The target was a type II toxin-antitoxin system HicB family antitoxin from Desulfovibrio.

Target sequence: MRFPVVIHTDNNVDFGIFLPDIPGVFSGGHSIEECLANVQEAVEMVCEAKGLKELPEPSPLAEVLASDGAKDGWVMMADIDTGFLNNRVVRISLSVPEYLLPRIDKRAHQAGMTRSAYMVQAALA

Starting binder sequence: MMEFEIEEIKEGDKVRFKAKITVKKGDKERRFYAPILTADIDENGEIIDPKFEKEKQERIELFKKMALRYFDRFNR

Predicted structure:
Amino acid sequence: MRFPVVIHTDNNVDFGIFLPDIPGVFSGGHSIEECLANVQEAVEMVCEAKGLKELPEPSPLAEVLASDGAKDGWVMMADIDTGFLNNRVVRISLSVPEYLLPRIDKRAHQAGMTRSAYMVQAALA
Amino acid sequence: MMEFEIEEIKEGDKVRFKAKITVKKGDKERRFYAPILTADIDENGEIIDPKFEKEKQERIELFKKMALRYFDRFNR
């Protein structure tokens, strides 16, 4: 889903991003690009904290541009992946070299995870 | 008044820092959530980047400043 984001900076070195439609989301960084890269995690944090099962409808860009929240800043559109709200588990089959499986399991155990959870985390790191 | 909480989460060879700020002004209360930084950790669980603590504090201060700004923008 595409949401308007509001961007502010006082010094053109540090930037903050806020989403008018998802209150409580913040992403900060040393560039707008860095802030945008981290906004997905911030949205997921708010959804978890508030127990949201769906996102609200995005506000029209023109309404956000006219809002008090956008004063002294600027507005962009950000893509938010809503896939994290769908927690359906699927089964997959993998072929791995036999000698590597104990090594994977050792790393999973050291991280306090199941094999599948560890493999997912490692692939997405 | 402002309450600040930071959570350290170890995930394999990484540690993530996430923060929550609660701002209270009069009878209104707002909560803000942000990822702060992620760091690589060594086999002893120590953060590898020697500049990490300075960068973490800078991002925390940015988050605190911006939470107060956004709170005022929502009070109207």
């Amino acid at each position: 889903m595409r949401f308007p984001v509001v961007i502010h900076t006082d010094n053109n070195v540090d930037f903050g991003i806020f989403l008018p439609d998802i209150p409580g989301v913040f992403s900060g960084g040393h560039s707008i690009e860095e802030c945008l890269a981290n906004v997905q995690e911030a949205v997921e944090m708010v959804c978890e904290a508030k127990g949201l099962k769906e996102l609200p409808e995005p506000s029209p860009l023109a309404e956000v541009l006219a809002s008090d929240g956008a004063k002294d800043g600027w507005v962009m559109m950000a893509d938010i992946d809503t896939g994290f709200l769908n927690n359906r588990v699927v089964r997959i089959s993998l072929s791995v070299p036999e000698y590597l499986l104990p090594r994977i399991d050792k790393r999973a155990h050291q991280a306090g995870m199941t094999r599948s959870a560890y493999m997912v985390q490692a692939a997405l790191a | 008044m402002m309450e600040f909480e930071i959570e350290e989460i170890k995930e394999g060879d990484k540690v993530r820092f996430k923060a929550k700020i609660t701002v209270k002004k009069g009878d209104k209360e707002r909560r803000f959530y942000a990822p702060i930084l992620t760091a690589d950790i060594d086999e002893n669980g120590e953060i590898i980047d020697p500049k990490f603590e300075k960068e973490k504090q800078e991002r925390i201060e940015l988050f605190k400043k911006m939470a107060l700004r956004y709170f005022d923008r929502f009070n109207r």

Every structure, and every rise, fall or lack of change in binding, was a computational estimate rather than a measurement.

The first step made the mutation M66F in the binder's helix, where methionine lay against the target's His8, Gly16 and Phe26. Computed binding went down sharply. The variant could not be placed reliably on the target, so its contacts were unknown. Perhaps the rigid ring was hard to accommodate in this particular sequence.

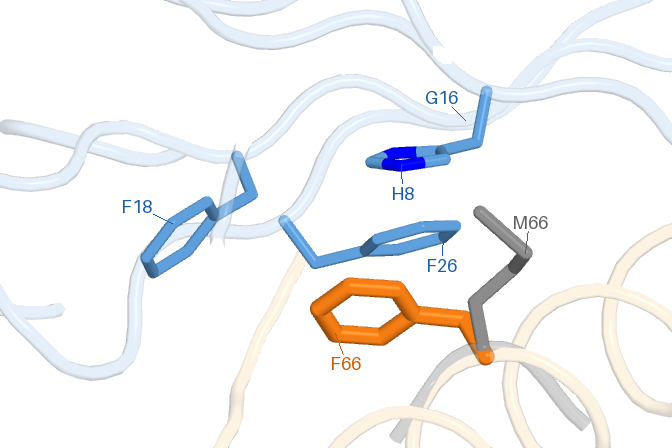
M66F overlaid on the parent's pose, with the old side chain in gray, the new one in orange, and target His8, Gly16, Phe18 and Phe26 in blue. Only one of the repeated predictions is pictured each time, with dashes for its possible hydrogen bonds; the discussion ignores those that don't recur across predictions.

M66Q replaced the same methionine with a polar side chain of similar length. This lowered computed binding and left the pose uncertain. An amide is costly to bury without hydrogen-bond partners, and it probably suited the surface around target Phe26 poorly.

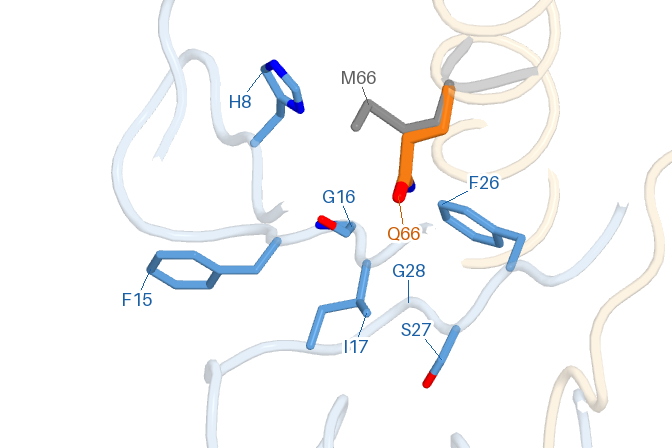
M66Q overlaid on the parent's pose, near target His8, Gly16 and Phe26.

The next step paired A34L, in the binder's third strand, with E58L in its helix. Ala34 had rested on target Phe26, while Glu58 only grazed target His30. Computed binding went down, and no dependable pose emerged. Leucine may have crowded the strand against the target, though either mutation could have been responsible.

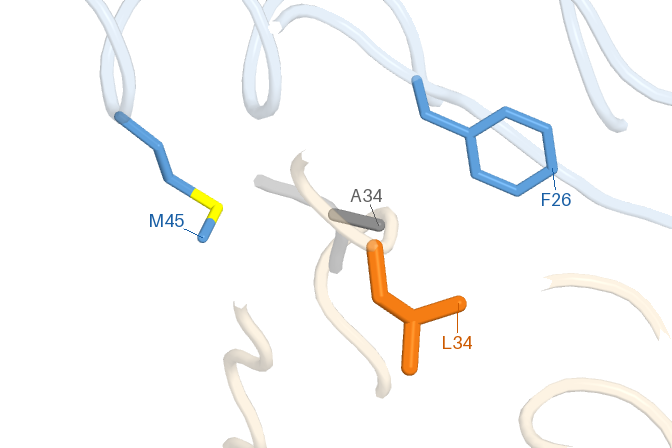
A34L overlaid on the parent's pose, beside target Phe26 and Met45.

P35F and E55G altered a third-strand proline nestled against target Glu41, Ala42 and Met45, and a helix glutamate hydrogen-bonded to target His30. The result was a steep drop in computed binding. With no trustworthy structure, both an oversized ring and a helix loosened by glycine remained plausible causes.

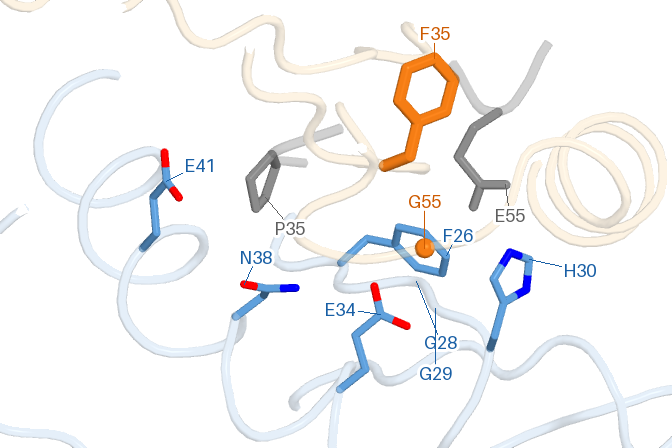
P35F and E55G overlaid on the parent's pose, with target His30, Asn38 and Glu41.

R73H and R76H changed the binder's C-terminal end. Arg73 had touched target Gly69 and hydrogen-bonded to the backbone of target Lys71, whereas Arg76 had no lasting partner. Computed binding stayed about level. His73 met the target's Asp68 and Gly69, and His76 its Pro23, but binder Leu62 lost its packing and binder Arg69 its salt bridge to target Asp10. Gains and losses may have cancelled, and the starting design remained the parent.

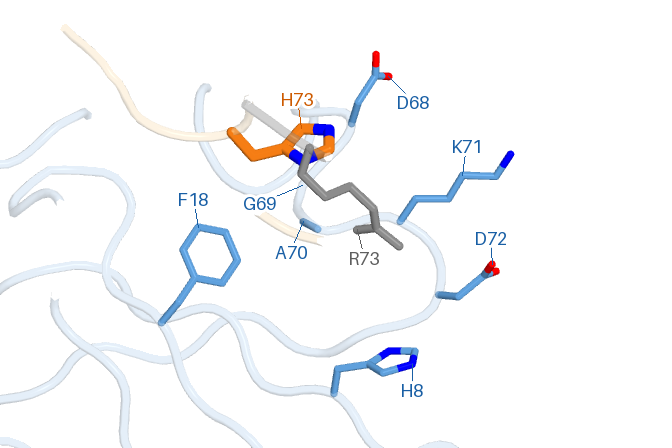
R73H beside target Asp68, Gly69 and Lys71.

R31T shortened a third-strand residue that only brushed target Gly24. Computed binding went up, and the variant became the parent. Threonine made equally little contact, and binder Arg73 lost its hydrogen bond to target Lys71, so the contacts did not explain the gain. Threonine's preference for β-strands may have steadied the binder.

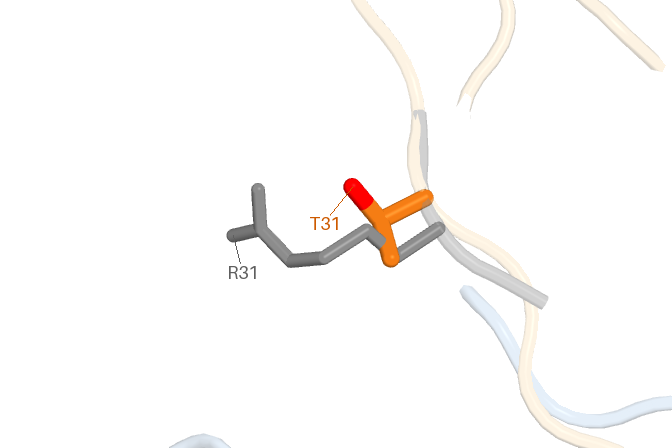
R31T, with no target residue near enough to be drawn.

In the second strand, K14R exchanged a lysine that just reached target Ala125. There was little change in computed binding. Arginine found no stable partner, suggesting a peripheral position, and the mutation was not kept.

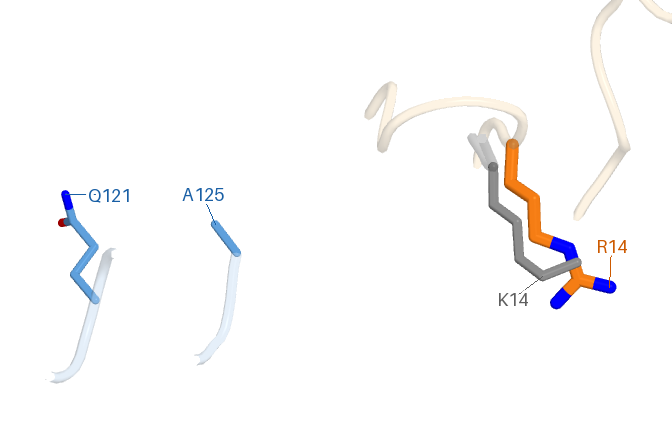
K14R with target Gln121 and Ala125.

A67I, R69P and F74I came together in the helix. Ala67 had skimmed target Phe26, Arg69 had engaged target His8 and Asp72, and Phe74 had leaned on target Pro23. Computed binding fell a long way, leaving no credible pose. Proline was the natural suspect, since it lacks the backbone NH that a helix needs, but this step did not isolate it.

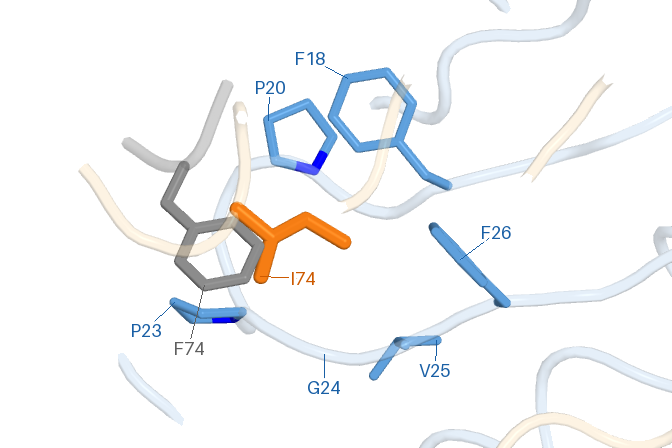
F74I overlaid on the parent's pose, near target Phe18, Pro20 and Pro23.

K18R was then combined with M66F. Lys18, in the second strand, had formed a salt bridge with target Glu41 and touched target Met45, while Met66 lay on target His8, Gly16, Ile17 and Phe26. The pair raised computed binding, and both were carried forward. Arg18 kept lysine's partners, Phe66 covered target His8, Phe15, Gly16 and Phe26, and binder Pro35 now reached target Asn38. A flat ring could plausibly lie close over the glycine. Yet M66F alone had sharply lowered computed binding, so its effect apparently depended on Arg18, Thr31 or both in the binder, for reasons the contacts did not reveal.

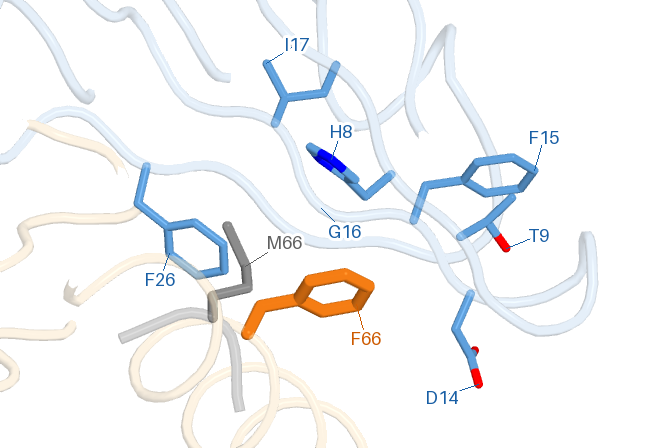
M66F among target His8, Phe15, Gly16 and Phe26.

A19G and R59K followed. Ala19, in the second strand, had marginal contact with target Met45, and Arg59, in the helix, had a hydrogen bond to target His30 and a salt bridge to target Glu34. Computed binding went down. Lys59 preserved the salt bridge but lost the hydrogen bond, and new contacts elsewhere did not compensate. Arginine's broader head may have served both partners better, or glycine may have weakened the strand.

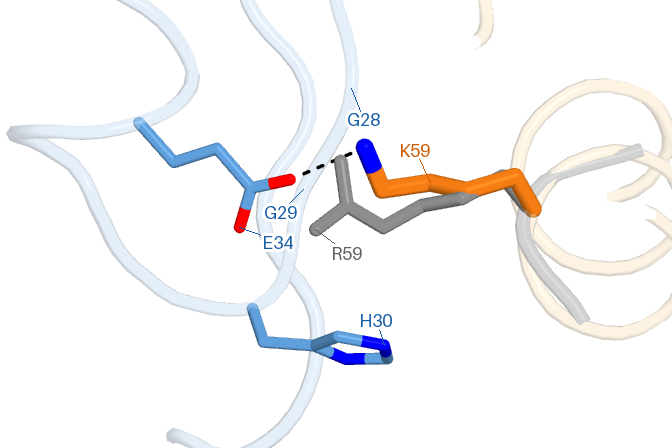
R59K near target His30 and Glu34.

A67I was next tried alone, at a helix position with no persistent target contact in this parent. Computed binding rose, and the mutation was retained. Isoleucine reached target Phe26, probably filling hydrophobic space that alanine left open, and binder Phe32 regained contact with target Gly24. A mutation from an unsuccessful combination could thus help in another setting.

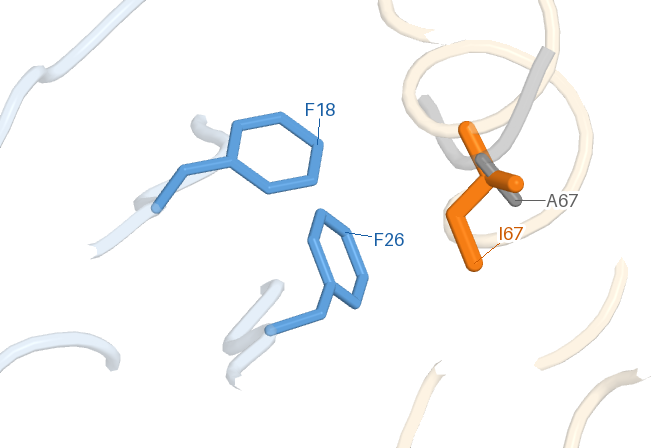
A67I beside target Phe18 and Phe26.

Another step introduced R30Q, L62I and R73I. Arg30, in the third strand, had no regular partner. In the helix, Leu62 lay against target Asp14, Gly28 and Gly29, and Arg73 hydrogen-bonded to target His8 and the backbone of target Gly69. Together they sent computed binding up, giving a new parent. Ile62 added target His30 to leucine's contacts, Ile73 settled against target Phe18 and Gly69, and Gln30 lightly brushed target Pro23 and Gly24. Better nonpolar packing was a possible reason, but no single mutation could be credited.

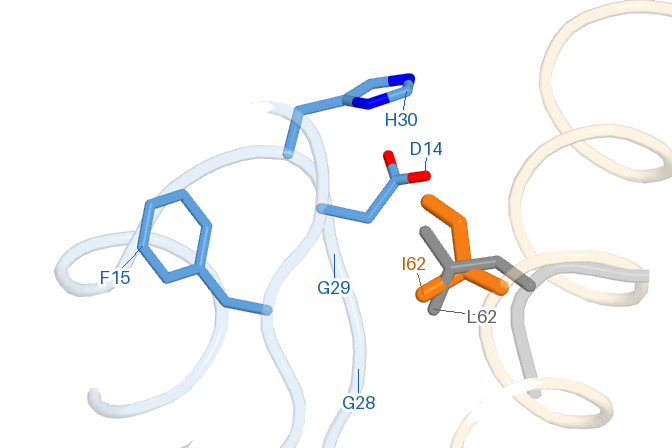
L62I with target Asp14, Gly28, Gly29 and His30.

I9V trimmed a first-strand residue with no sustained target contact, while K65R replaced a helix lysine salt-bridged to target Asp10 and Asp14. Computed binding held steady, and neither was kept. Arg65 made the same salt bridges, suggesting that either positive side chain suited this acidic patch.

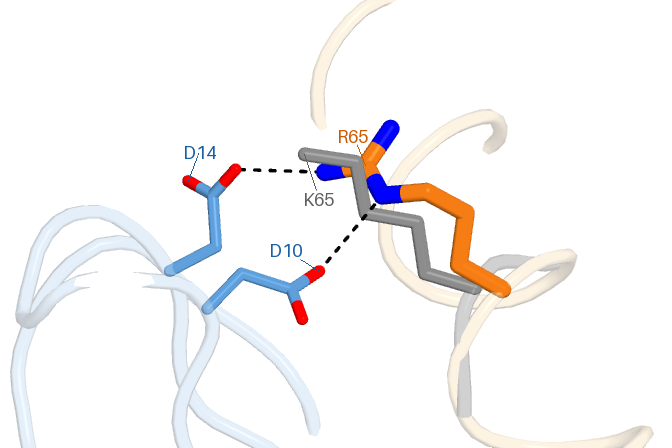
K65R with target Asp10 and Asp14.

I21L, I73R and F74I were tested together. Ile21, in the second strand, had no consistent partner, Ile73 touched target Phe18 and Gly69, and Phe74 sat against target Phe18, Pro20 and Pro23. Computed binding hardly moved, so the parent stood. Ile74 lost the ring's packing, while Arg73 gained hydrogen bonds to target His8 and Lys71 and a salt bridge to target Asp72. Binder Phe32 also reached target Phe18, perhaps covering for the missing ring.

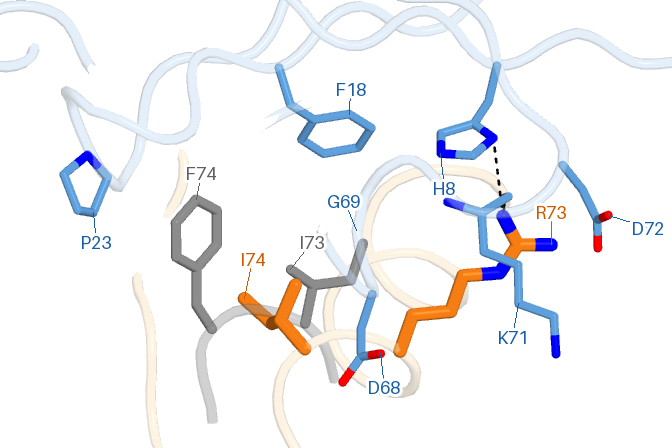
I73R and F74I near target His8, Phe18, Pro23 and Asp72.

E11V changed a first-strand glutamate that made no lasting contact, and F63M a helix ring resting on target Phe26 and Gly28. The pair left computed binding essentially unchanged and was set aside. Met63 held only target Phe26, while Val11 met target Gln121 and Ala122. Methionine may have been an adequate substitute, or the valine may have offset a loss.

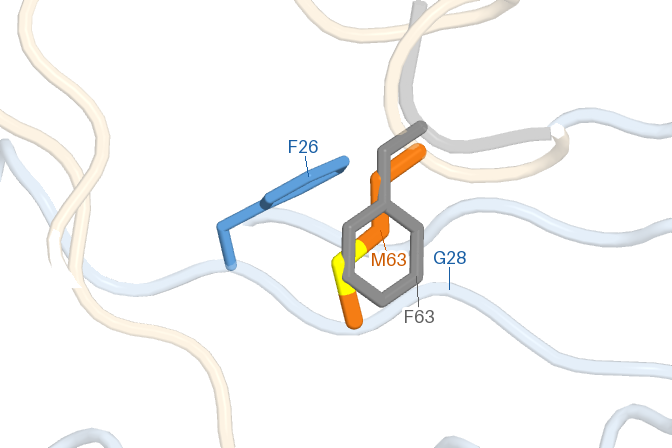
F63M beside target Phe26 and Gly28.

On its own, I73R removed the isoleucine that lay on target Phe18 and Gly69. Computed binding was about the same, and isoleucine stayed. Arginine hydrogen-bonded to target His8 and to the backbone of target Asp68, Gly69 and Lys71, while binder Arg69 lost its hold on that histidine and lysine. The two arginines appeared to compete for partners. The result also suggested that the earlier joint gain owed more to R30Q or L62I than to R73I.

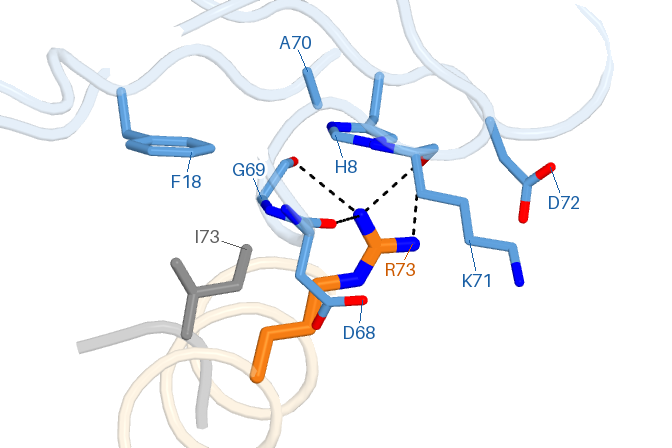
I73R among target His8, Asp68, Gly69 and Lys71.

F66G stripped away the ring that spanned target His8, Thr9, Asp14, Phe15, Gly16 and Phe26. Computed binding went down. Glycine scarcely reached target Phe26, and binder Lys65 lost its salt bridges to target Asp10 and Asp14. An emptied packing site and a more flexible helix were both likely contributors.

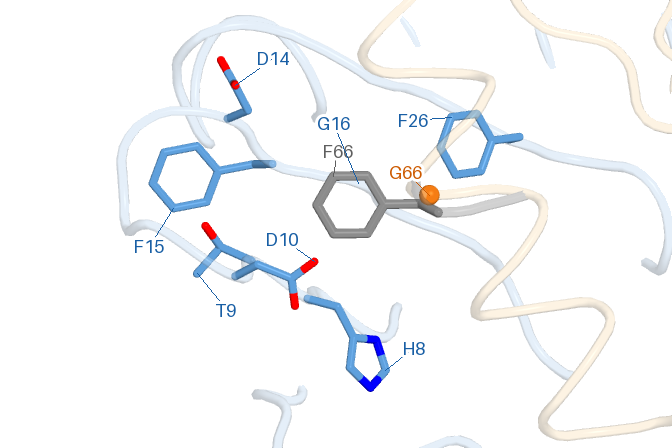
F66G with target His8, Asp14, Gly16 and Phe26.

The best design carried K18R, R30Q, R31T, L62I, M66F, A67I and R73I, and its computed binding was far above that of the start.

Final binder sequence: MMEFEIEEIKEGDKVRFRAKITVKKGDKEQTFYAPILTADIDENGEIIDPKFEKEKQERIEIFKKFILRYFDIFNR

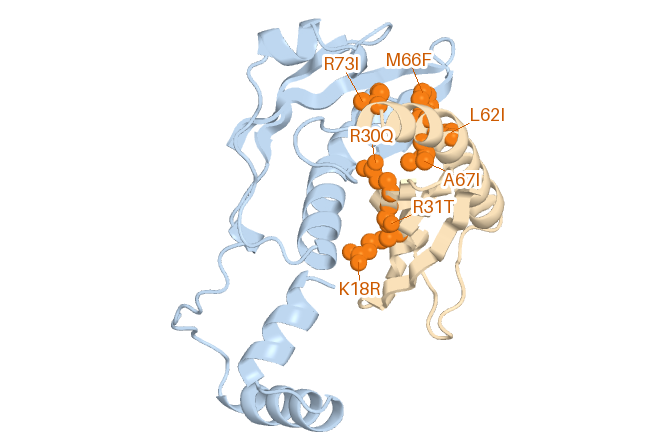
The whole final complex, with the target in pale blue, the binder in pale orange and the side chains that differ from the start as orange spheres.

The predictions favored a binder that gripped this target with both a strand and a helix. In the strand, binder Tyr33 paired its backbone with target Gly24 and Phe26 and laid its ring on target Met45, Val46 and Ala49, with compact Ala34 and Pro35 following it. Target Phe26 was the hydrophobic hub, surrounded by binder Phe32, Ala34, Phe63, Phe66, Ile67 and Tyr70. Isoleucine was preferred to alanine at binder position 67, and position 66 called for a large nonpolar side chain, though phenylalanine was favored only alongside other mutations.

Around that core, the favored designs matched the target's acids with positive charges: binder Arg16 and Arg18 for target Glu41, binder Arg59 for target Glu34, and binder Lys65 for target Asp10 and Asp14. Binder position 31 did better with threonine than arginine, while position 73 accepted either nonpolar packing or hydrogen bonding. The predictions argued against glutamine or glycine at 66. Less certainly, since these came in combinations, they also argued against bulk at 34 or 35, lysine at 59, proline within the helix, and new glycines in the helix or strands.